User: The target is an Asp23/Gls24 family envelope stress response protein from Dialister.

Target sequence: MAAAEIKTSLGIISISEQVLATIARDTALQINEVMSMDGRYSHGISSVIGDGDAEGVRVSIRNKNVIIDLYICVKHGMRIPAVALQLQEAVKEDIFQYTGITVAEVNVNVQQIVFGAAR

Starting binder: SDEEAKERFLSIYRRLGEFNPKMRERGERQIKIVNENPELIKRLKSLLPALEKGFEVTPPKEQ

This is the structural model for those sequences.
Amino acid sequence: MAAAEIKTSLGIISISEQVLATIARDTALQINEVMSMDGRYSHGISSVIGDGDAEGVRVSIRNKNVIIDLYICVKHGMRIPAVALQLQEAVKEDIFQYTGITVAEVNVNVQQIVFGAAR
Amino acid sequence: SDEEAKERFLSIYRRLGEFNPKMRERGERQIKIVNENPELIKRLKSLLPALEKGFEVTPPKEQ
Repeated sequence: MAAAEIKTSLGIISISEQVLATIARDTALQINEVMSMDGRYSHGISSVIGDGDAEGVRVSIRNKNVIIDLYICVKHGMRIPAVALQLQEAVKEDIFQYTGITVAEVNVNVQQIVFGAAR
Repeated sequence: SDEEAKERFLSIYRRLGEFNPKMRERGERQIKIVNENPELIKRLKSLLPALEKGFEVTPPKEQ
């Protein structure tokens, strides 16, 4: 049960992996080139949809380093490296803006490229 | 309602701000953004459940 921590003179603010994962998922879905998150990859092993879980995001905290793994489906014809960079920058920025946590890594895993009118 | 969601969001960050003033500023900044971009209220509402239960504060307690 790992959490990111902000130490202050008045105590410790602990930020759950669920908060970090939910922000990351929401941020990724704001990117126009992202069709969907890959719901087979969730924080935790369950693939239960509809619990408000952060589908397509895994958060790891290792030696106080926050690592975000994104599993996404993108539209055909997109420049994947550019989309990945955009996602990395946006997720790091939003997590910092909501929590003050500096994310060490955002890894983008493109699980599927969607063709036509699929979504 | 939308205004209730904004108040719940601010309440979280004001409480965190008692321990880290920058946290209050972060919450206020997000509300300003939502006020300027009302379509973002859905994003704020979707984050609220996680935010309400995902922050814990441990006092410096021990001597």

All structures and binding effects here are computed, not measured.

The first trial puts lysine in place of binder Glu56, whose backbone hydrogen-bonds to that of target Ser14. Is binding enhanced?

Advisor: No, predicted binding is essentially unaltered, so the starting binder remains the working design. Lysine keeps the same bond, which uses only backbone atoms and so probably tolerates the reversed charge.

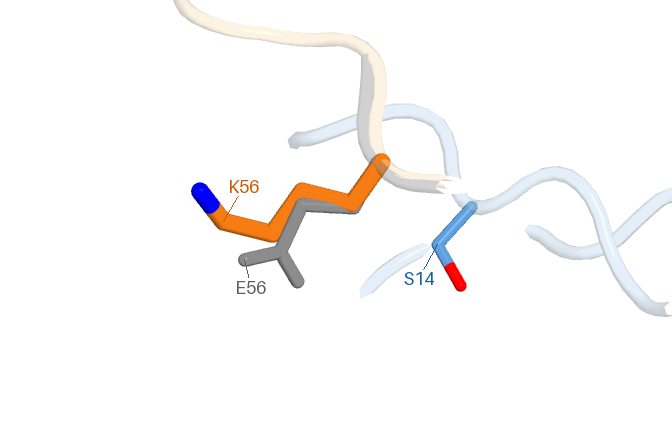
Lysine in place of Glu56 beside target Ser14, with the old side chain gray, the new one orange and the target blue. Dashes in these pictures mark polar contacts in a single prediction; the text goes by what most predictions agree on, which may be fewer bonds.

User: Next is arginine in place of Ser46, on the binder's third helix, which only grazes target Thr22 and Asp26. I claim it binds better. Agree or disagree?

Advisor: Agree, it is predicted to bind better, and Arg46 joins the working design. It forms a salt bridge with target Asp26, likely because its long, positive side chain reaches a carboxylate that serine hardly can.

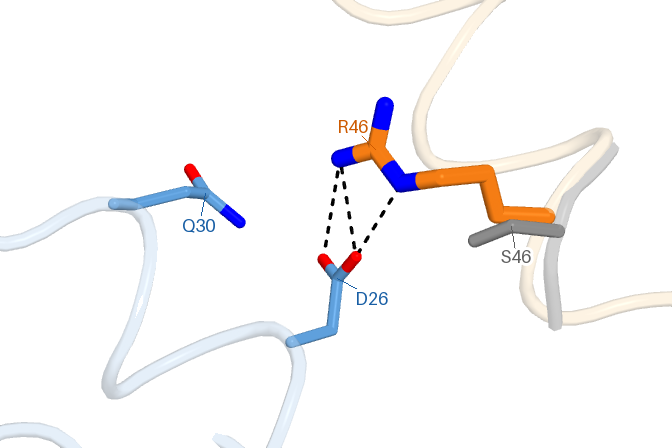
Arginine in place of Ser46, with target Asp26 and Gln30.

User: Now take phenylalanine in place of Tyr13 and alanine in place of Arg26. Binder Tyr13 rests against target Tyr98 and hydrogen-bonds to its backbone. Binder Arg26 bonds to the backbone of target Phe96 and lies against that residue and Gly100. Is complex formation favoured or disfavoured?

Advisor: Strongly disfavoured in the prediction. Phenylalanine still touches target Tyr98 but lacks the bonding hydroxyl, while alanine merely brushes target Gln97. Losing these bonds to the target's backbone probably hurts, though the trial cannot apportion the blame.

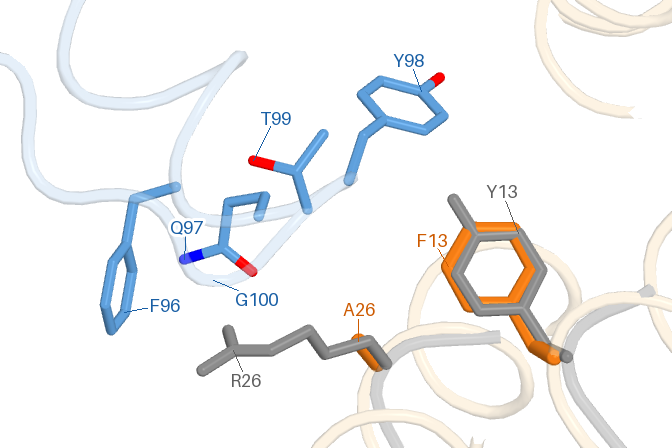
Phenylalanine in place of Tyr13 and alanine in place of Arg26, with target Phe96 through Gly100.

User: Binder Thr58 pairs backbone to backbone with target Ile12. Does isoleucine in its place make a poorer binder than the working design?

Advisor: No, an equivalent one is predicted, and threonine stays. The pairing persists, plausibly because both residues are beta-branched and suit a strand.

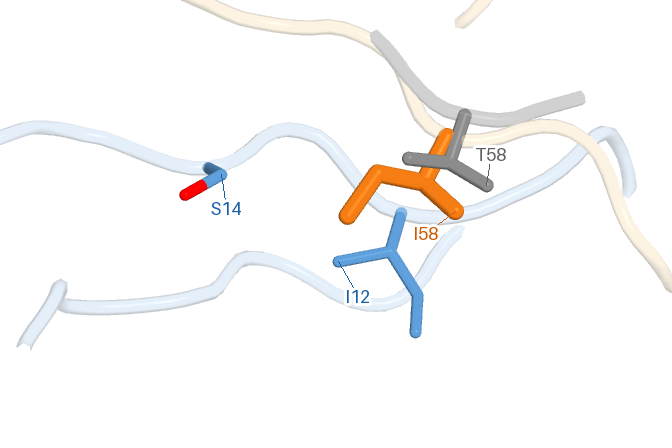
Isoleucine in place of Thr58, with target Ile12 and Ser14.

User: Would glutamine in place of Glu18, on the binder's first helix and scarcely touching target Leu10, be a step backward?

Advisor: No, the prediction is more like standing still, so glutamate stays. Glutamine is just as peripheral, which suggests that the charge here matters little.

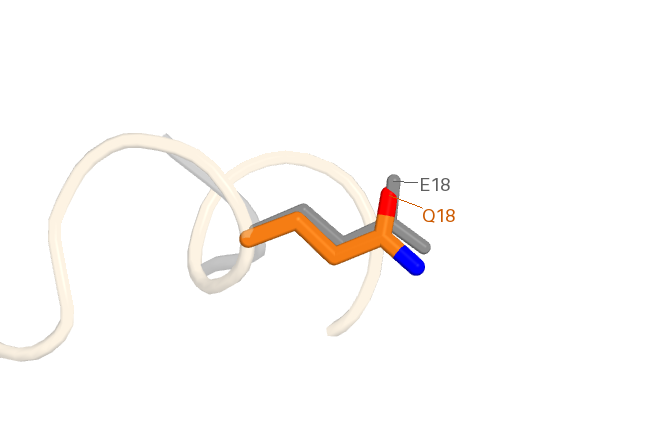
Glutamine in place of Glu18, with no target residue near enough to draw.

User: Leu51, on the binder's third helix, makes only glancing contact with target Val19. Is binding enhanced by tyrosine in its place?

Advisor: No, predicted binding is diminished. Tyrosine does settle against target Val19, but contacts shift elsewhere: binder Arg26 trades packing against target Phe96 for Thr99, and binder Leu47 leaves target Asp26. The larger ring may disturb the surrounding fit.

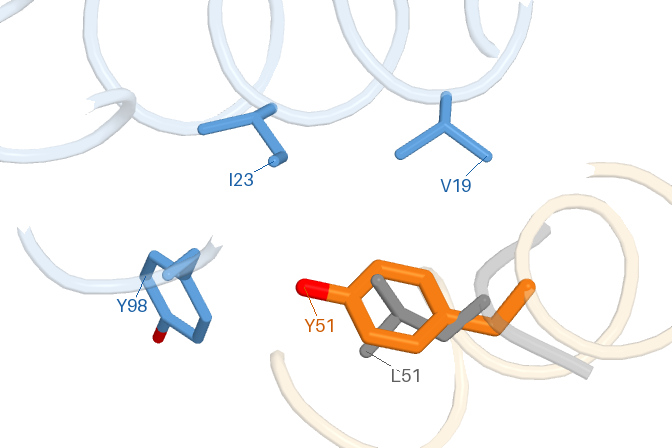
Tyrosine in place of Leu51, with target Val19, Ile23 and Tyr98.

User: This trial combines lysine in place of Glu56 with isoleucine in place of Thr58, the positions paired with target Ser14 and Ile12. Suppose I claim that together they bind better.

Advisor: I disagree; predicted binding is about equal, and neither is kept. Both backbone bonds survive, again suggesting that these side chains are secondary.

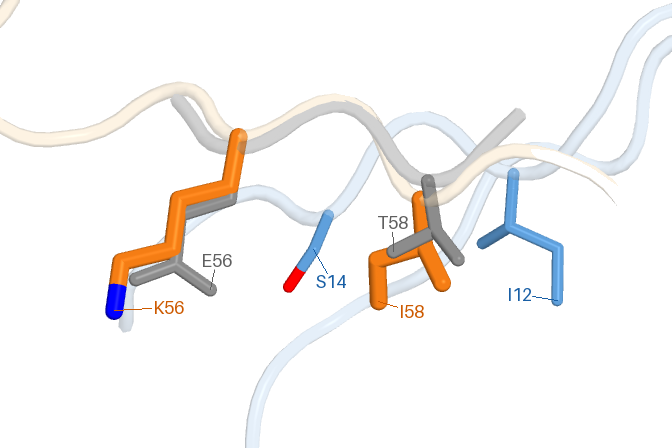
Lysine in place of Glu56 and isoleucine in place of Thr58, with target Ile12 and Ser14.

User: Consider glycine in place of Met23, which leans on target Thr99, plus tyrosine in place of Gly54, which shares a backbone hydrogen bond with target Ser16. Is complex formation favoured or disfavoured?

Advisor: Heavily disfavoured, by prediction. The binder cannot be placed reliably, so its new contacts are unknown. Glycine might loosen its second helix, and tyrosine might crowd the end of its third, but neither effect is isolated.

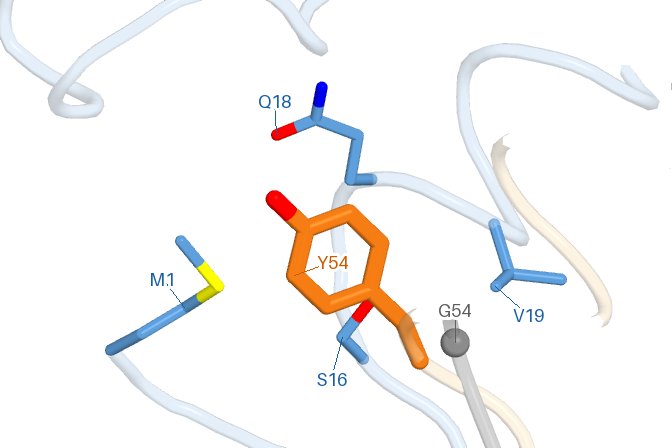
Tyrosine in place of Gly54, with target Ser16, Gln18 and Val19.

User: What about aspartate in place of both Tyr13, which holds target Tyr98, and Glu56, which pairs with target Ser14? Is that a poorer binder?

Advisor: Yes, it is predicted to be far poorer. Binder Asp56 keeps its backbone bond, but Asp13 finds no stable contact, and binder Arg26 loses target Phe96 and Gly100. Swapping an aromatic ring for a short, charged group is the likelier cause, though the changes come together.

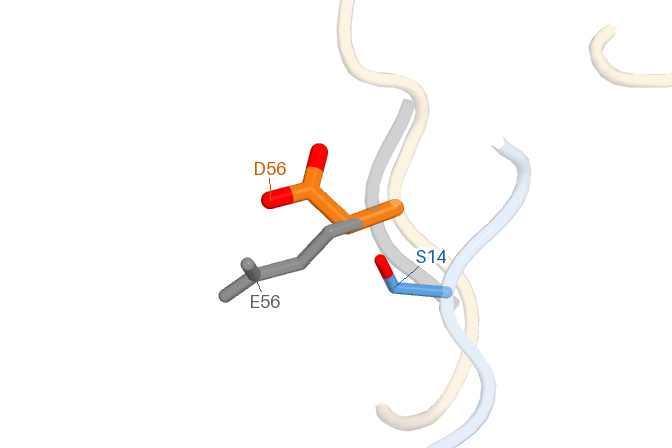
Aspartate in place of Glu56, with target Ser14.

User: Pro59, on the binder's strand, just skims target Leu10 and Gly11. Would isoleucine in its place be a step backward?

Advisor: No, predicted binding stands still, and proline stays. Isoleucine skims only Leu10. Binder Phe19 loses contact with target Ile13, and binder Pro60 with target Leu10, apparently at little net cost.

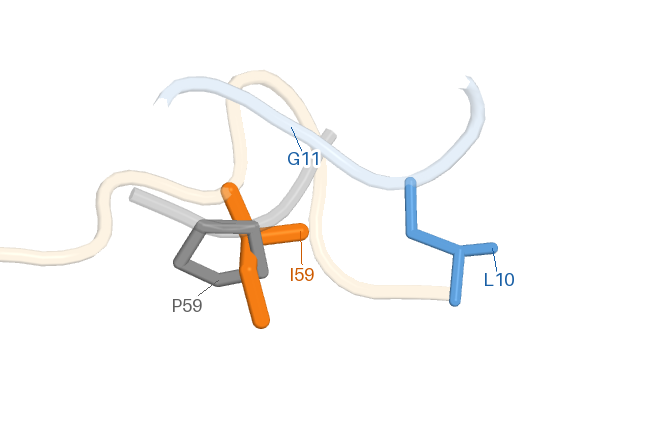
Isoleucine in place of Pro59, with target Leu10 and Gly11.

User: Binder Leu47 nestles among target Thr22, Ile23, Asp26 and Tyr98. Does valine in its place enhance binding?

Advisor: No, modelled binding is diminished. Valine reaches Asp26 and Tyr98 but misses Thr22 and Ile23, and binder Gln30 loses its hydrogen bond to target Tyr98. Valine is probably too short for this hollow, and it also suits helices less well.

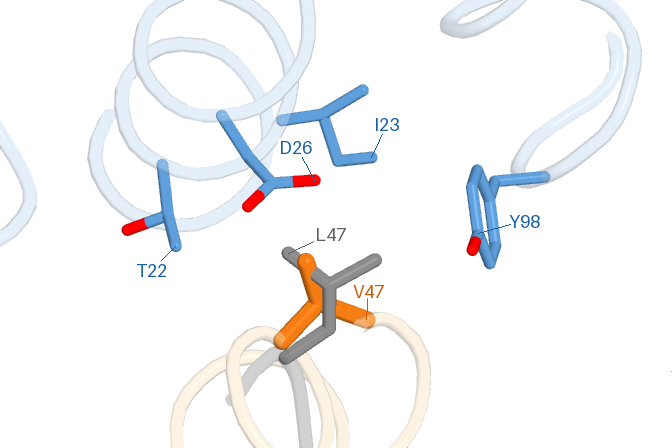
Valine in place of Leu47, with target Thr22, Ile23, Asp26 and Tyr98.

User: My claim is that tryptophan in place of Tyr13, the partner of target Tyr98, beats the working design. Agree or disagree?

Advisor: Disagree; it is expected to bind worse. Tryptophan lies against Tyr98 without bonding to its backbone. An aromatic ring alone seems insufficient, with tyrosine's hydroxyl supplying a well-placed donor.

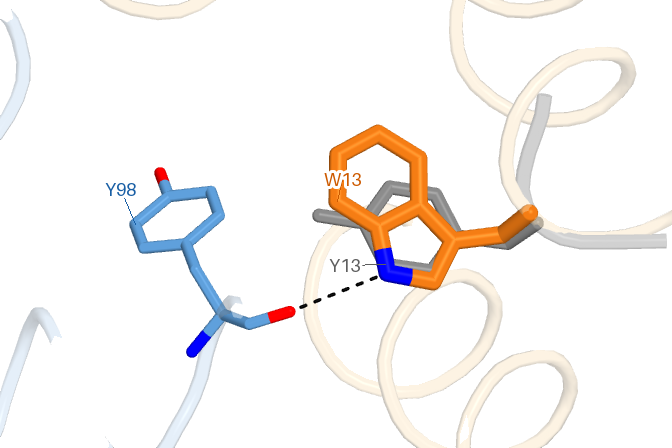
Tryptophan in place of Tyr13, with target Tyr98.

User: Is complex formation favoured or disfavoured by threonine in place of Gly54, the backbone partner of target Ser16?

Advisor: The prediction is that it is sharply disfavoured. Threonine touches target Ser16 and Val19 and hydrogen-bonds to Ser16, but the backbone pairing is gone. Glycine probably permits a close approach or backbone shape that larger residues resist, which also fits the trial containing tyrosine here.

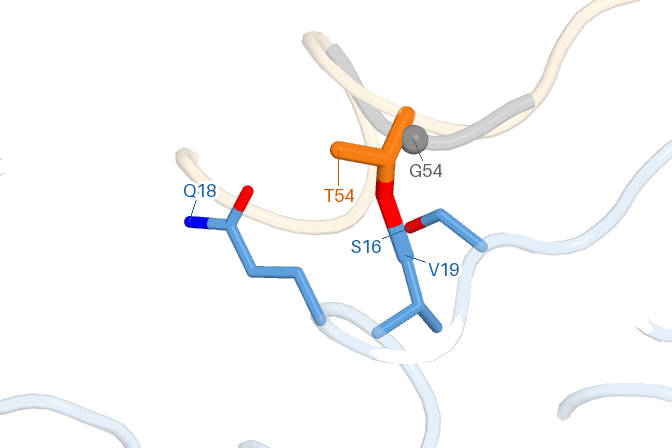
Threonine in place of Gly54, with target Ser16, Gln18 and Val19.

User: Binder Arg43 forms salt bridges with target Asp26 and Asp94, hydrogen-bonds to target Thr27 and touches target Gln30. Does threonine in its place make a poorer binder?

Advisor: Yes, a much poorer one, as computed. Threonine offers only a hydrogen bond to target Gln30, and the binder's own Gln30 lets go of target Tyr98. A short, neutral residue presumably cannot span this acidic patch.

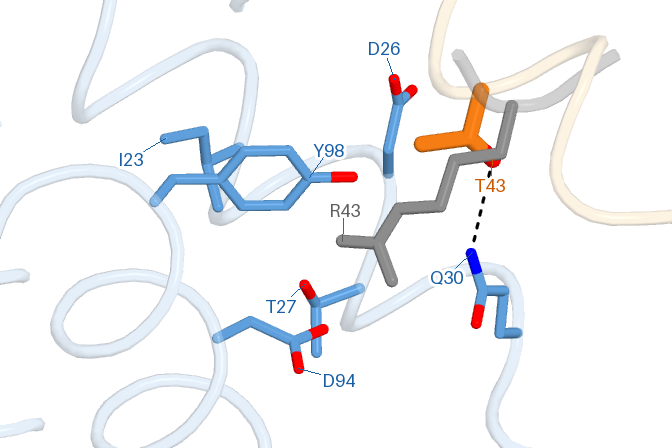
Threonine in place of Arg43, with target Asp26, Thr27, Gln30 and Asp94.

User: Take leucine in place of Phe55, which rests on target Ile15, with lysine in place of Pro60, a loop residue against target Leu10 and Gly11. Would that be a step backward?

Advisor: No, a predicted step forward, and both enter the working design. Leucine contacts target Val19 as well as Ile15. Lysine lies along target Ser9 and Leu10, bonding to the backbone of Ser9 and pairing its own backbone with Leu10, although binder Phe19 loses a bond to target Thr8. Leucine may fit the hydrophobic surface better, while lysine, which has the backbone NH that proline lacks, may extend the strand pairing. Neither can be credited alone.

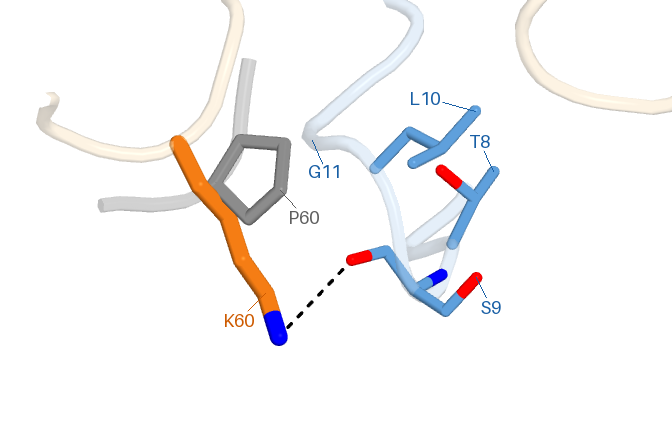
Lysine in place of Pro60, with target Thr8, Ser9, Leu10 and Gly11.

User: Binder Arg43 and Arg46 both form salt bridges with target Asp26, and Arg43 also engages target Thr27, Gln30 and Asp94. Is binding enhanced by lysine in place of each?

Advisor: No, predicted binding is greatly diminished. Binder Lys43 keeps the bonds to Thr27 and Asp94, but Lys46 hardly reaches the target, and neither forms a salt bridge with Asp26. Since charge is conserved, arginine's reach and broad bonding group probably matter at one or both positions.

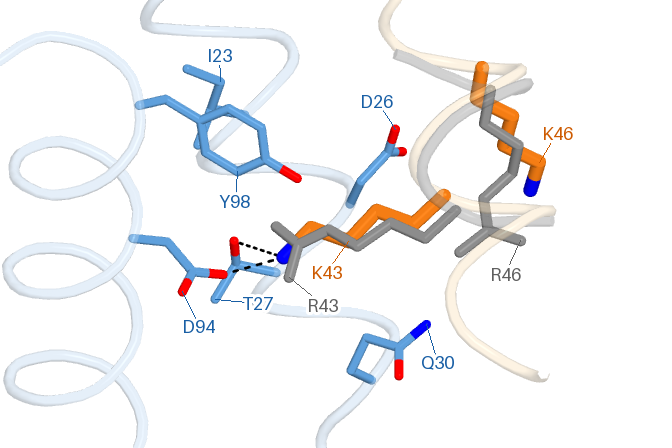
Lysine in place of Arg43 and Arg46, with target Asp26, Thr27, Gln30 and Asp94.

User: Which design is best overall?

Advisor: The one with arginine in place of Ser46, leucine in place of Phe55 and lysine in place of Pro60. It is predicted to bind far better than the starting binder, with a confidently modelled interface.

Its sequence: SDEEAKERFLSIYRRLGEFNPKMRERGERQIKIVNENPELIKRLKRLLPALEKGLEVTPKKEQ

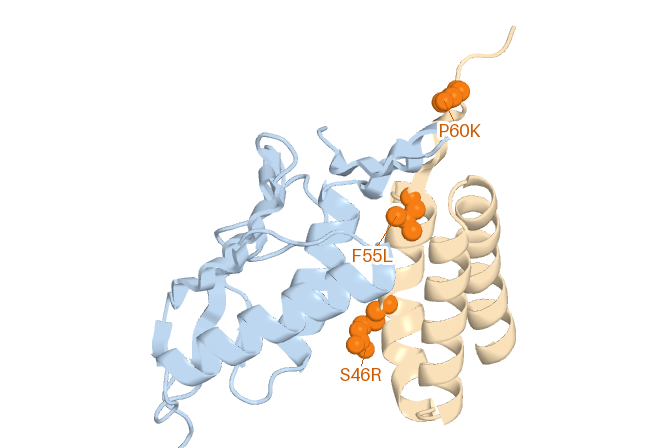
The final complex, with the target pale blue, the binder pale orange and the changed side chains as orange spheres.

User: What does this target want from a binder?

Advisor: The predictions favour arginines at binder positions 43 and 46, facing the target's acidic Asp26 and Asp94 patch. Around target Tyr98, they favour leucine at 47 for its reach and tyrosine at 13 for both ring and hydroxyl. Binder Phe9 and Gln30 also contact that residue, and binder Arg26 bonds to the nearby backbone, though none of these is changed alone.

Along the target's strand, they favour backbone pairing through glycine at binder position 54 and through 56 and 58, where the side chains have some freedom. Hydrophobic leucine at 55 and lysine at 60 are favoured as a pair.

They argue against adding a side chain at 54, shortening 43 or 47, putting tyrosine at 51, losing the hydroxyl at 13, or exchanging both arginines at the acidic patch for lysines.